Designing a minibinder against ribonuclease VapC

The binding site on ribonuclease VapC from Actinomycetes poses a problem of mixed chemistry. Nonpolar side chains lie among charged groups and stretches of polar backbone, so a partner must cover the greasy parts while satisfying any polar atoms it shields from water. All structures and outcomes here are computed predictions, untested by experiment.

The target sequence is MIYLDSCALVKLIVREKETDALVAFLEARPEQRHVTSELAITEVARVIRRGRCGPQGQALLDEPTFTRLLQAAEKRLDATDQLAVDTTVLKAAGALEEFNIRSLDAIHLASALVLGPSLTSFVTYDDRLRQHAENRGLQATSPS

The starting binder, 76 residues long, is MLRFRGRSPDEAAYRRYQRLVLRLLVEATDFLLEIAEYRVRGDRPPSARLREFERRFGPFFAGELAALEEAVRRAR

Modelled complex:
């Protein structure tokens, strides 16, 4: 399995400079299922909605473009296994000893850890989360 | 006991769907917006690439295209 955090999923929805490298990385591993947290349903939608407007509330996306990005997010998530954020995951996230890990990052890392040895890669673009994942023995990567 | 939302029991069908979505979504956004604009406004002929994409993948995106057409109508 390949774990994709919400930032990685957004790069598969909105073309960014890292998108082509991420697609190539995933296409090179066609037997691997893509997995994320159920939390990604909220996080991906929030990124797209925040990107609709500028800091002063000005519209940065027209309605057709915004509608399309929400559709693309839904279809991307439908093609990605979503691990439930249940008591097992929440307890594992709360038990992480890393002092500076944010709660949402802790849920992603704990979700990846409970998946166990079937997880072959942990994909993130957050340097701190990547370091925490590496410290836990995950194969963390940021294809770029 | 790990619980997954939306997991397909048919592994082969899931892997085909995952590969299709991976390649299509990255490429499809501009095509789908252009198709929806053409269907609502009709003011220029579609390119050969757009017609081929619509022929092959239009049924896969039918629900999305209907919603995009509505969004294009509202944006006028």
């Amino acid at each position: 399995m390949i774990y994709l955090d919400s930032c990685a999923l957004v790069k598969l929805i909105v073309r960014e400079k890292e998108t082509d490298a991420l697609v190539a990385f995933l296409e090179a591993r066609p037997e691997q299922r893509h997995v994320t947290s159920e939390l990604a349903i909220t996080e991906v939608a929030r990124v797209i909605r925040r990107g609709r407007c500028g800091p002063q509330g000005q519209a940065l996306l027209d309605e057709p473009t915004f509608t399309r990005l929400l559709q693309a997010a839904e279809k991307r998530l439908d093609a990605t296994d979503q691990l439930a954020v249940d008591t097992t995951v929440l307890k594992a996230a709360g038990a992480l000893e890393e002092f500076n890990i944010r709660s949402l990052d802790a849920i992603h890392l704990a979700s990846a850890l409970v998946l166990g040895p079937s997880l072959t890669s942990f994909v993130t673009y957050d340097d701190r989360l990547r370091q925490h994942a590496e410290n836990r023995g995950l194969q963390a990567t940021s294809p770029s | 006991m790990l619980r997954f939302r939306g997991r397909s029991p048919d592994e082969a069908a899931y892997r085909r769907y995952q590969r299709l979505v991976l390649r299509l979504l990255v490429e499809a956004t501009d095509f789908l917006l252009e198709i929806a604009e053409y269907r609502v406004r009709g003011d220029r002929p579609p390119s050969a690439r757009l017609r081929e994409f619509e022929r092959r993948f239009g049924p896969f995106f039918a629900g999305e295209l209907a919603a995009l057409e509505e969004a294009v109508r509202r944006a006028r």

The binder lays its N-terminal loop along the target's strand at Asp81 to Leu83. Its first helix runs past target Arg33 and Ala79 toward Leu12 and Arg68, with two more helices adding contacts. Each trial applies several swaps to the running best, initially this design, and is compared with it.

The first trial, p.Glu64Ser + p.Ala75Ser, comes out far behind in the prediction. Binder Glu64 forms a salt bridge with target Lys75, and binder Ala75 rests on target Pro64. Serine cannot supply the charge at the first position and adds polarity at the second, but the variant has no reliable placement in which to check either effect.

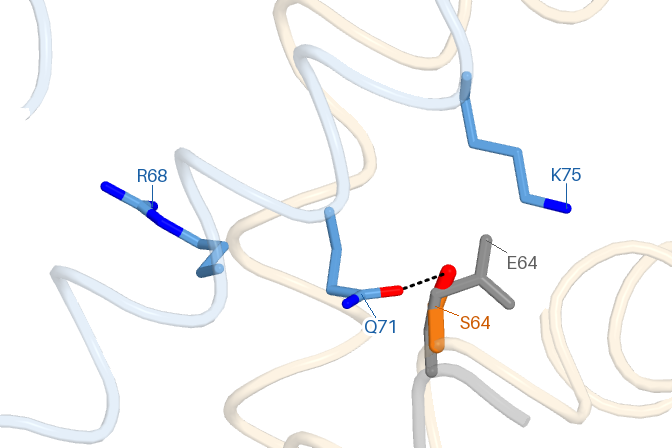
Binder p.Glu64Ser near target Arg68, Gln71 and Lys75, with the old side chain gray, the new one orange and target residues blue. Only one of the repeated predictions is pictured each time, with dashes for its possible hydrogen bonds; the description keeps to bonds found in a majority of the models.

With p.Arg7Glu + p.Tyr17Ala, predicted affinity falls sharply. Binder Arg7 only grazes target Asp81, whereas binder Tyr17 covers target Asp78 and Ala79 and hydrogen bonds to the former. No dependable binding position emerges. Losing the ring and putting an acid near an aspartate are both plausible causes.

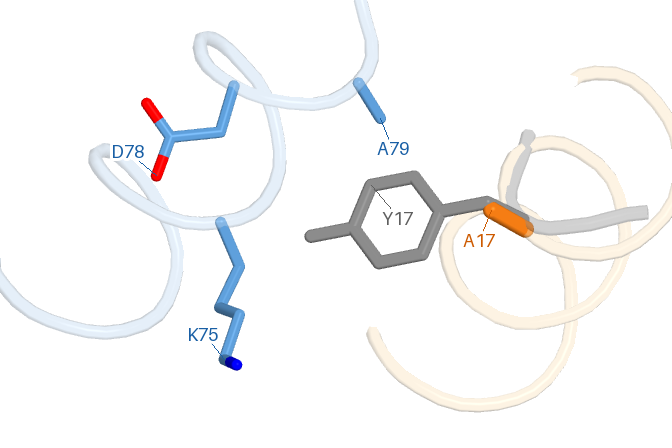
Binder p.Tyr17Ala beside target Lys75, Asp78 and Ala79.

Next, p.Tyr14Arg + p.Gln18Asn + p.Phe60Asn gives a much poorer predicted binder. Binder Arg14 pairs with target Asp81, giving up tyrosine's packing on Arg33 and Ala79. Binder Asn18 turns from target Gln32 and His34 to Ala79, and binder Asn60 loses phenylalanine's contact with target Lys75. The binder shifts, and the new polar bonds apparently fail to repay the lost packing.

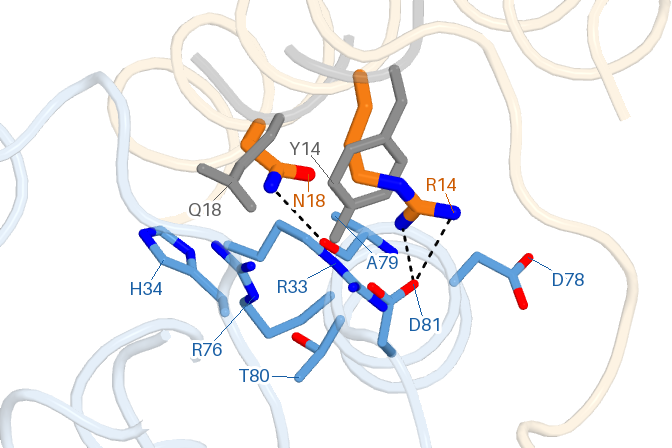
Binder p.Tyr14Arg + p.Gln18Asn among target Arg33, His34, Ala79 and Asp81.

The modelled interface deteriorates severely with p.Val26Trp + p.Thr29Lys + p.Ala71His, and the arrangement of the complex becomes uncertain. Originally, binder Val26 touches target Leu12 and Thr19, binder Thr29 touches target Arg68, and binder Ala71 touches target Glu63 and Pro64. All three replacements are larger, suggesting crowding, and the lysine may also repel the arginine.

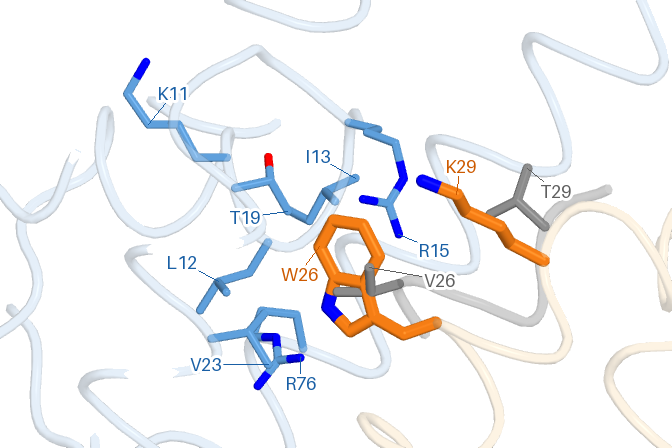
Binder p.Val26Trp + p.Thr29Lys, overlaid on the earlier design's pose, near target Leu12, Ile13, Arg15 and Thr19.

The pair p.Arg5Leu + p.Leu32Gln lands far behind in the prediction, with no trustworthy docking. Binder Arg5 packs against target Ile41 and bonds to Gln82 through both backbone and side chain; leucine cannot make the side-chain bond. Binder Leu32 lies against target Arg68, where glutamine would offer less nonpolar surface.

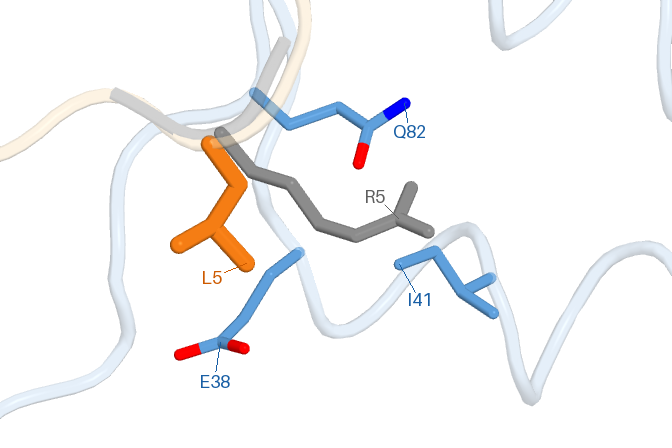
Binder p.Arg5Leu near target Glu38, Ile41 and Gln82.

With p.Gly6Asn + p.Ser47Pro, the modelled interface improves. Binder Gly6 has no lasting target contact, but Asn6 hydrogen bonds to the backbone of target Thr80 and Gln82. Its short amide, both donor and acceptor, suits a strand edge and probably contributes, although binder Pro47, which like serine stays off the target, could matter indirectly. Binder Leu25, Val26 and Thr29 also gain contact with target Ile13. Both swaps enter the running best.

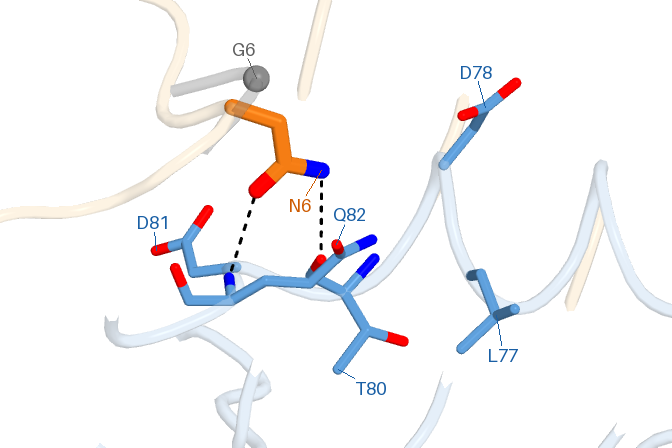
Binder p.Gly6Asn alongside target Thr80, Asp81 and Gln82.

Predicted affinity drops steeply for p.Tyr17Leu + p.Leu25Lys + p.Glu54Leu, which finds no reliable placement. The swaps remove the binder's ring over target Asp78 and Ala79, put a charge where binder Leu25 meets target Ile13, Ala72 and Arg76, and delete binder Glu54's salt bridge to target Arg68. Burying lysine is likely costly, but its share is unknown.

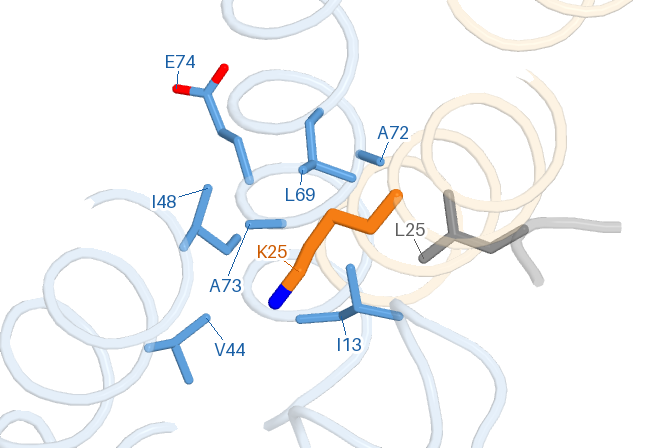
Binder p.Leu25Lys, overlaid on the earlier design's pose, near target Ile13, Leu69 and Ala72.

The trial p.Arg15Tyr + p.Val21Ala + p.Leu32Gln yields a poorer predicted binder. Binder Tyr15 removes a like-charge approach to target Arg33 and keeps a bond to the Glu31 backbone, but loses the one to Pro30. Binder Ala21 gives up most of valine's packing on target Arg76 and Ala79, while binder Gln32 keeps target Arg68 but loses Thr65 and Leu69. Thinner nonpolar packing may outweigh the relief of repulsion.

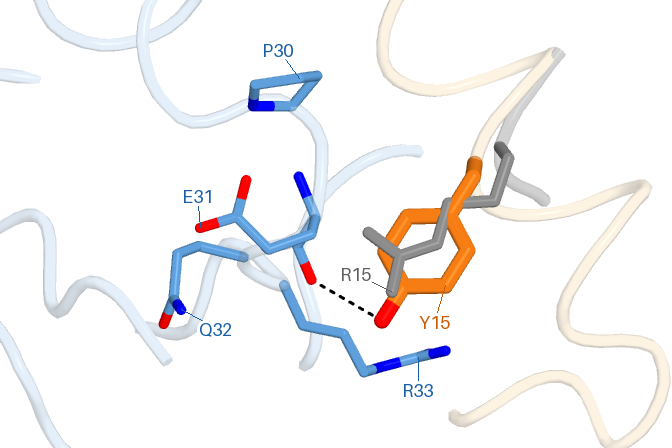
Binder p.Arg15Tyr beside target Pro30, Glu31 and Arg33.

For p.Phe4Tyr + p.Leu32Gln + p.Leu33Pro, the modelled interface deteriorates greatly, leaving no credible arrangement. Binder Phe4 sits against target Asp81, Leu83 and Leu115, where an added hydroxyl may fit badly. Binder Leu32 again turns polar. Binder Leu33 scarcely meets the target, but proline there could disrupt the first helix.

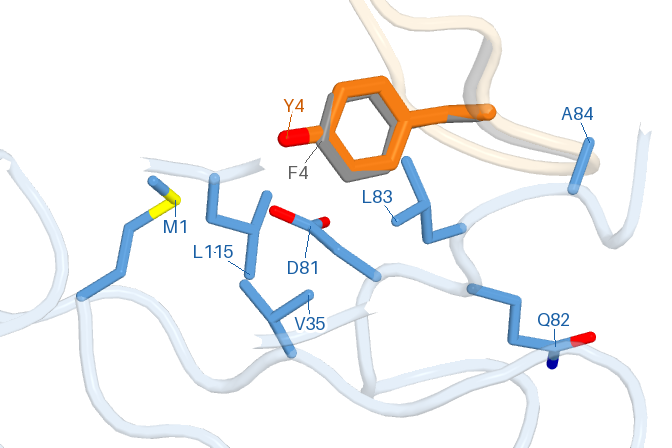
Binder p.Phe4Tyr among target Val35, Asp81, Leu83 and Leu115.

The combination p.Phe4Gln + p.Tyr14Gln + p.Glu69Tyr finishes far behind in the prediction, with its placement unresolved. Flexible amides replace the binder's rings at target Leu83 and Leu115 and at target Arg33 and Ala79, while binder Glu69 surrenders its salt bridge to target Lys75. Any of these losses could be responsible.

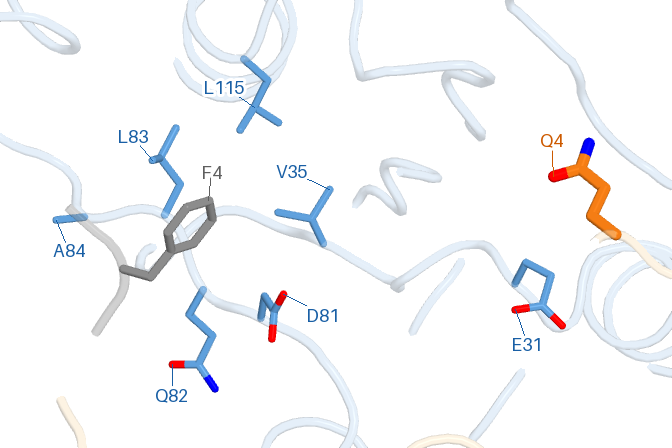
Binder p.Phe4Gln, overlaid on the earlier design's pose, near target Val35, Leu83 and Leu115.

With p.Tyr14His + p.Asp30Gln, predicted affinity is essentially unchanged. Binder His14 still packs on target Arg33 and Ala79, hydrogen bonding to Arg33 instead of the Ala79 backbone. Binder Gln30 replaces aspartate's salt bridge to target Arg15 with a hydrogen bond. These look like roughly even exchanges, and neither is carried forward.

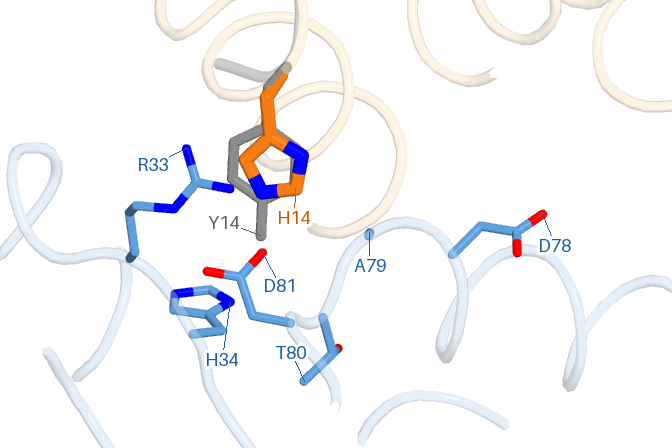
Binder p.Tyr14His near target Arg33, His34 and Ala79.

The modelled interface deteriorates with p.Phe4Ser + p.Tyr17Arg + p.Glu69Lys. Binder Ser4 hydrogen bonds to target Asp81 but abandons Leu83 and Leu115, and the loop's backbone pairing slips. Binder Arg17 only brushes target Asp78, and binder Lys69 loses the salt bridge to target Lys75. One small polar contact seems poor compensation for these losses.

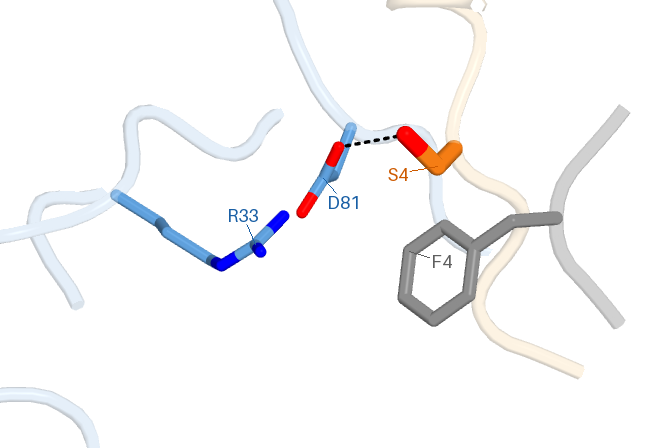
Binder p.Phe4Ser, with the old binder overlaid on the new pose, near target Arg33 and Asp81.

The trial p.Gln18Arg + p.Val40Arg + p.Glu54Asp comes out ahead in the prediction. Binder Gln18 rests on target His34; Arg18 keeps that contact, adds Ala79 and hydrogen bonds to the backbone of Pro30 and Gln32. A long hydrogen-bond donor suits these loop carbonyls and is the likeliest contributor. Binder Arg40 and Asp54 have no persistent target contacts, so a slight touch on target Leu60 and the salt bridge to Arg68 disappear. All three swaps join the running best.

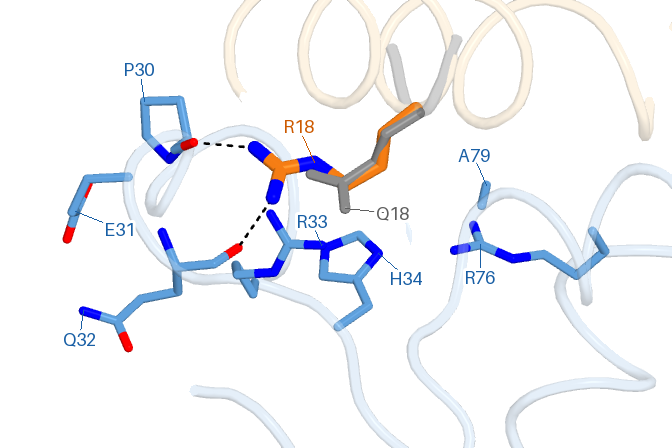
Binder p.Gln18Arg among target Pro30, Gln32, His34 and Ala79.

Predicted affinity rises with p.Phe31Leu + p.Glu64Asp + p.Leu68Ala. None of the new side chains holds a target contact. Binder Glu64's salt bridge, by now with target Arg68, is lost, as is binder Leu68's light touch on target Pro64 and Thr65. Elsewhere, binder Leu32 regains target Thr65 and Leu69, and binder Phe61 reaches target Gln71. Smaller side chains may let the helices settle, though the contacts do not establish why. This variant becomes the running best.

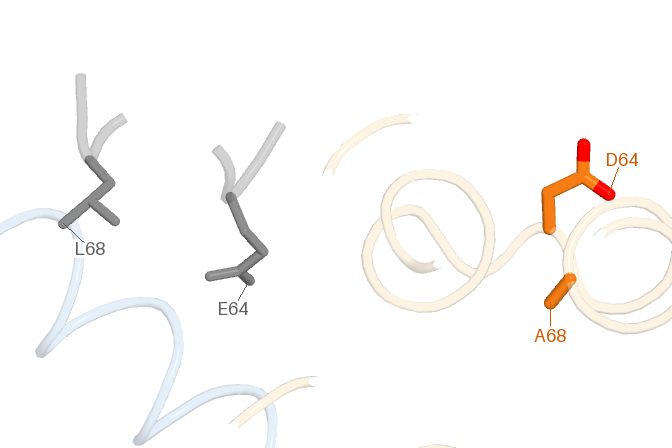
Binder p.Glu64Asp + p.Leu68Ala, with the old binder overlaid on the new pose and no target residue close enough to draw.

The swaps p.Asn6His + p.Tyr14Phe + p.Arg18Trp make a far poorer predicted binder. Binder His6 bonds to the backbone of target Asp78 and Gln82 but loses Thr80. Binder Phe14 lacks tyrosine's bonds to the backbone of target His34 and Ala79. Binder Trp18 spreads over target Leu26, Glu27, Pro30 and His34, yet forfeits arginine's backbone bonds. Added bulk seemingly cannot replace well-placed donors.

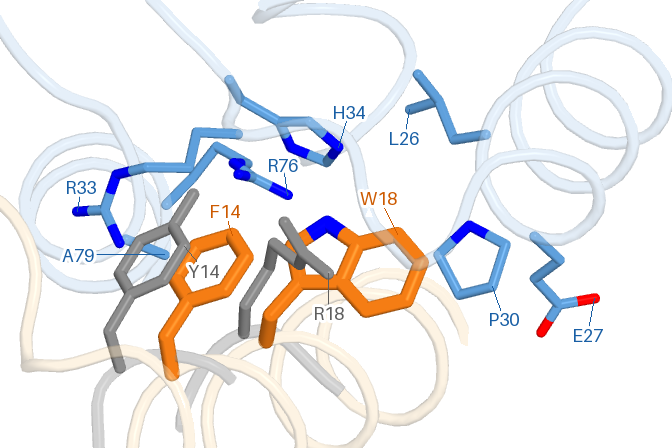
Binder p.Arg18Trp + p.Tyr14Phe near target Leu26, Pro30, Arg33, His34 and Ala79.

With p.Phe4Ala + p.Asn6Asp + p.Ala36Ile, predicted affinity falls a long way. Binder Ala4 leaves target Val35, Leu83 and Leu115, and binder Asp6 loses the bonds to target Thr80 and Gln82. Aspartate resembles asparagine in shape, but its side chain cannot donate to a carbonyl. The loop's pairing slips again, while binder Ile36 simply keeps alanine's contact with target Thr65, so the loop is the likelier source of trouble.

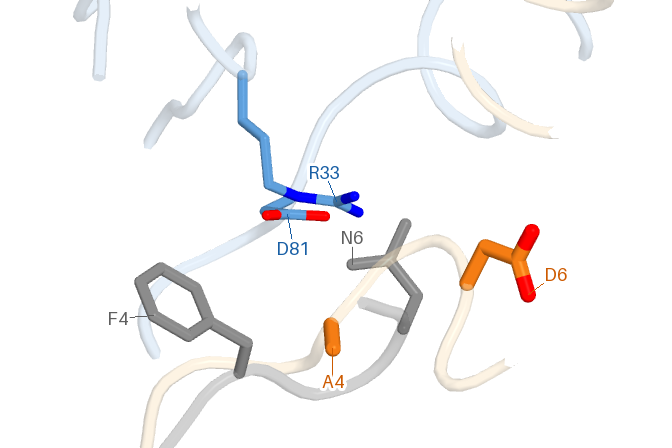
Binder p.Phe4Ala + p.Asn6Asp, with the old binder overlaid on the new pose, near target Arg33 and Asp81.

The trial p.Leu2Tyr + p.Tyr14Glu + p.Tyr17Phe comes out about level in the prediction and is not kept. Binder Tyr2 covers target Leu83, Val114 and Leu115 as leucine does. Binder Glu14 trades tyrosine's backbone bonds for a salt bridge with target Arg33. Binder Phe17 loses a bond to the backbone of target Lys75 but still covers Asp78 and Ala79, suggesting that its ring matters more than the hydroxyl.

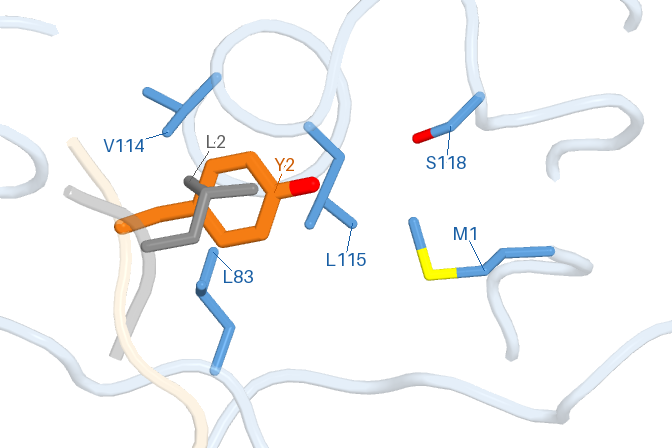
Binder p.Leu2Tyr beside target Leu83, Val114 and Leu115.

A poorer predicted binder results from p.Leu22Val + p.Val26Phe + p.Arg40Tyr. Binder Val22 loses most of leucine's packing on target Val23, Leu26 and Glu27. Binder Phe26 extends valine's contacts to target Lys11, Val14 and Val23, and binder Tyr40 reaches target Leu60. The wider contact does not rescue the design, perhaps because the ring crowds its site or the shorter Val22 leaves a gap.

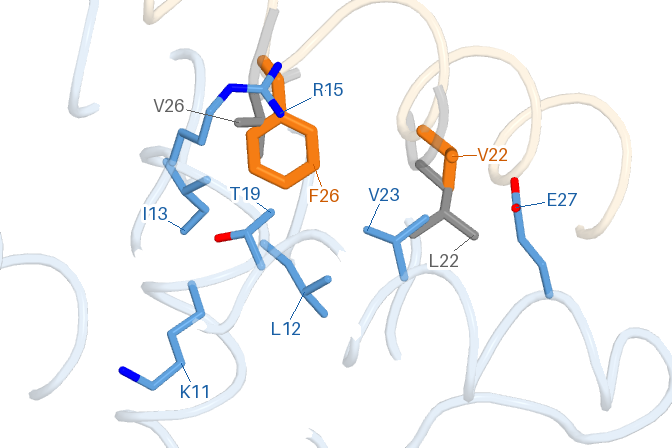
Binder p.Val26Phe + p.Leu22Val near target Leu12, Ile13, Thr19, Val23 and Glu27.

With p.Tyr14Phe + p.Leu33Val, the modelled interface deteriorates. Binder Phe14 keeps its packing on target Arg33 and Ala79 but cannot bond to the His34 and Ala79 backbone, and binder Arg18 loses its bond to target Gln32. Binder Val33 gives up only faint contacts. The missing hydroxyl is the likelier cause, since the histidine and glutamate tolerated here each supply a substitute polar bond.

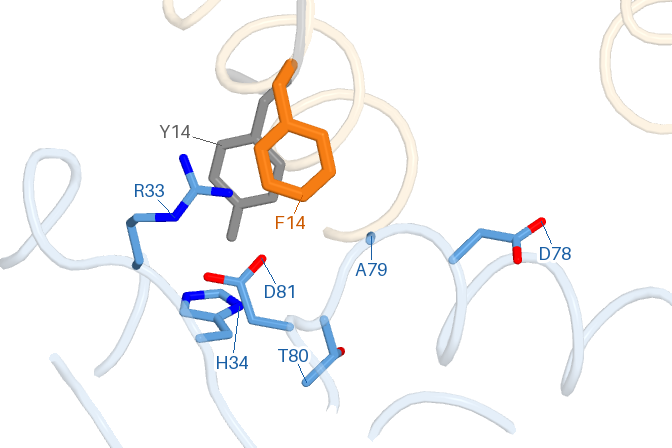
Binder p.Tyr14Phe beside target Arg33, His34 and Ala79.

The best design overall carries p.Gly6Asn + p.Gln18Arg + p.Phe31Leu + p.Val40Arg + p.Ser47Pro + p.Glu54Asp + p.Glu64Asp + p.Leu68Ala. It is a far better predicted binder than the start, with a confidently modelled interface.

Its sequence is MLRFRNRSPDEAAYRRYRRLVLRLLVEATDLLLEIAEYRRRGDRPPPARLREFDRRFGPFFAGDLAAAEEAVRRAR

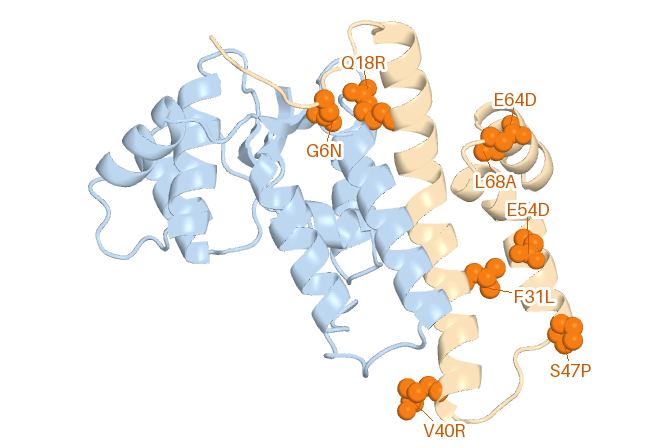
The final complex, with the target pale blue, the binder pale orange and side chains that differ from the start as orange spheres.

Because the swaps come in groups, preferences at single positions remain inferences. Along the target's strand, the predictions favor a paired loop with phenylalanine at binder position 4 against target Val35, Leu83 and Leu115, leucine or tyrosine at position 2, and asparagine at position 6 bonding to the target backbone. Around target Arg33 and Ala79, they favor tyrosine at binder position 14, with histidine or glutamate tolerated, an aromatic ring at 17, and arginine at 18 reaching the loop carbonyls.

Farther along the helix, the predictions favor aliphatic side chains: binder Val21, Leu22, Leu25 and Val26 against the surface spanning target Ala79, Leu26 and Ile13, and binder Leu32 against target Thr65, Arg68 and Leu69. The salt bridges from binder positions 54 and 64 to target Arg68 appear dispensable. The changes to avoid, on this evidence, are replacing binder Phe4 with anything small or polar, removing the ring at 17, leaving position 14 without a polar partner, placing a large ring at 18 or 26, and putting charge or polarity at 25 or 32.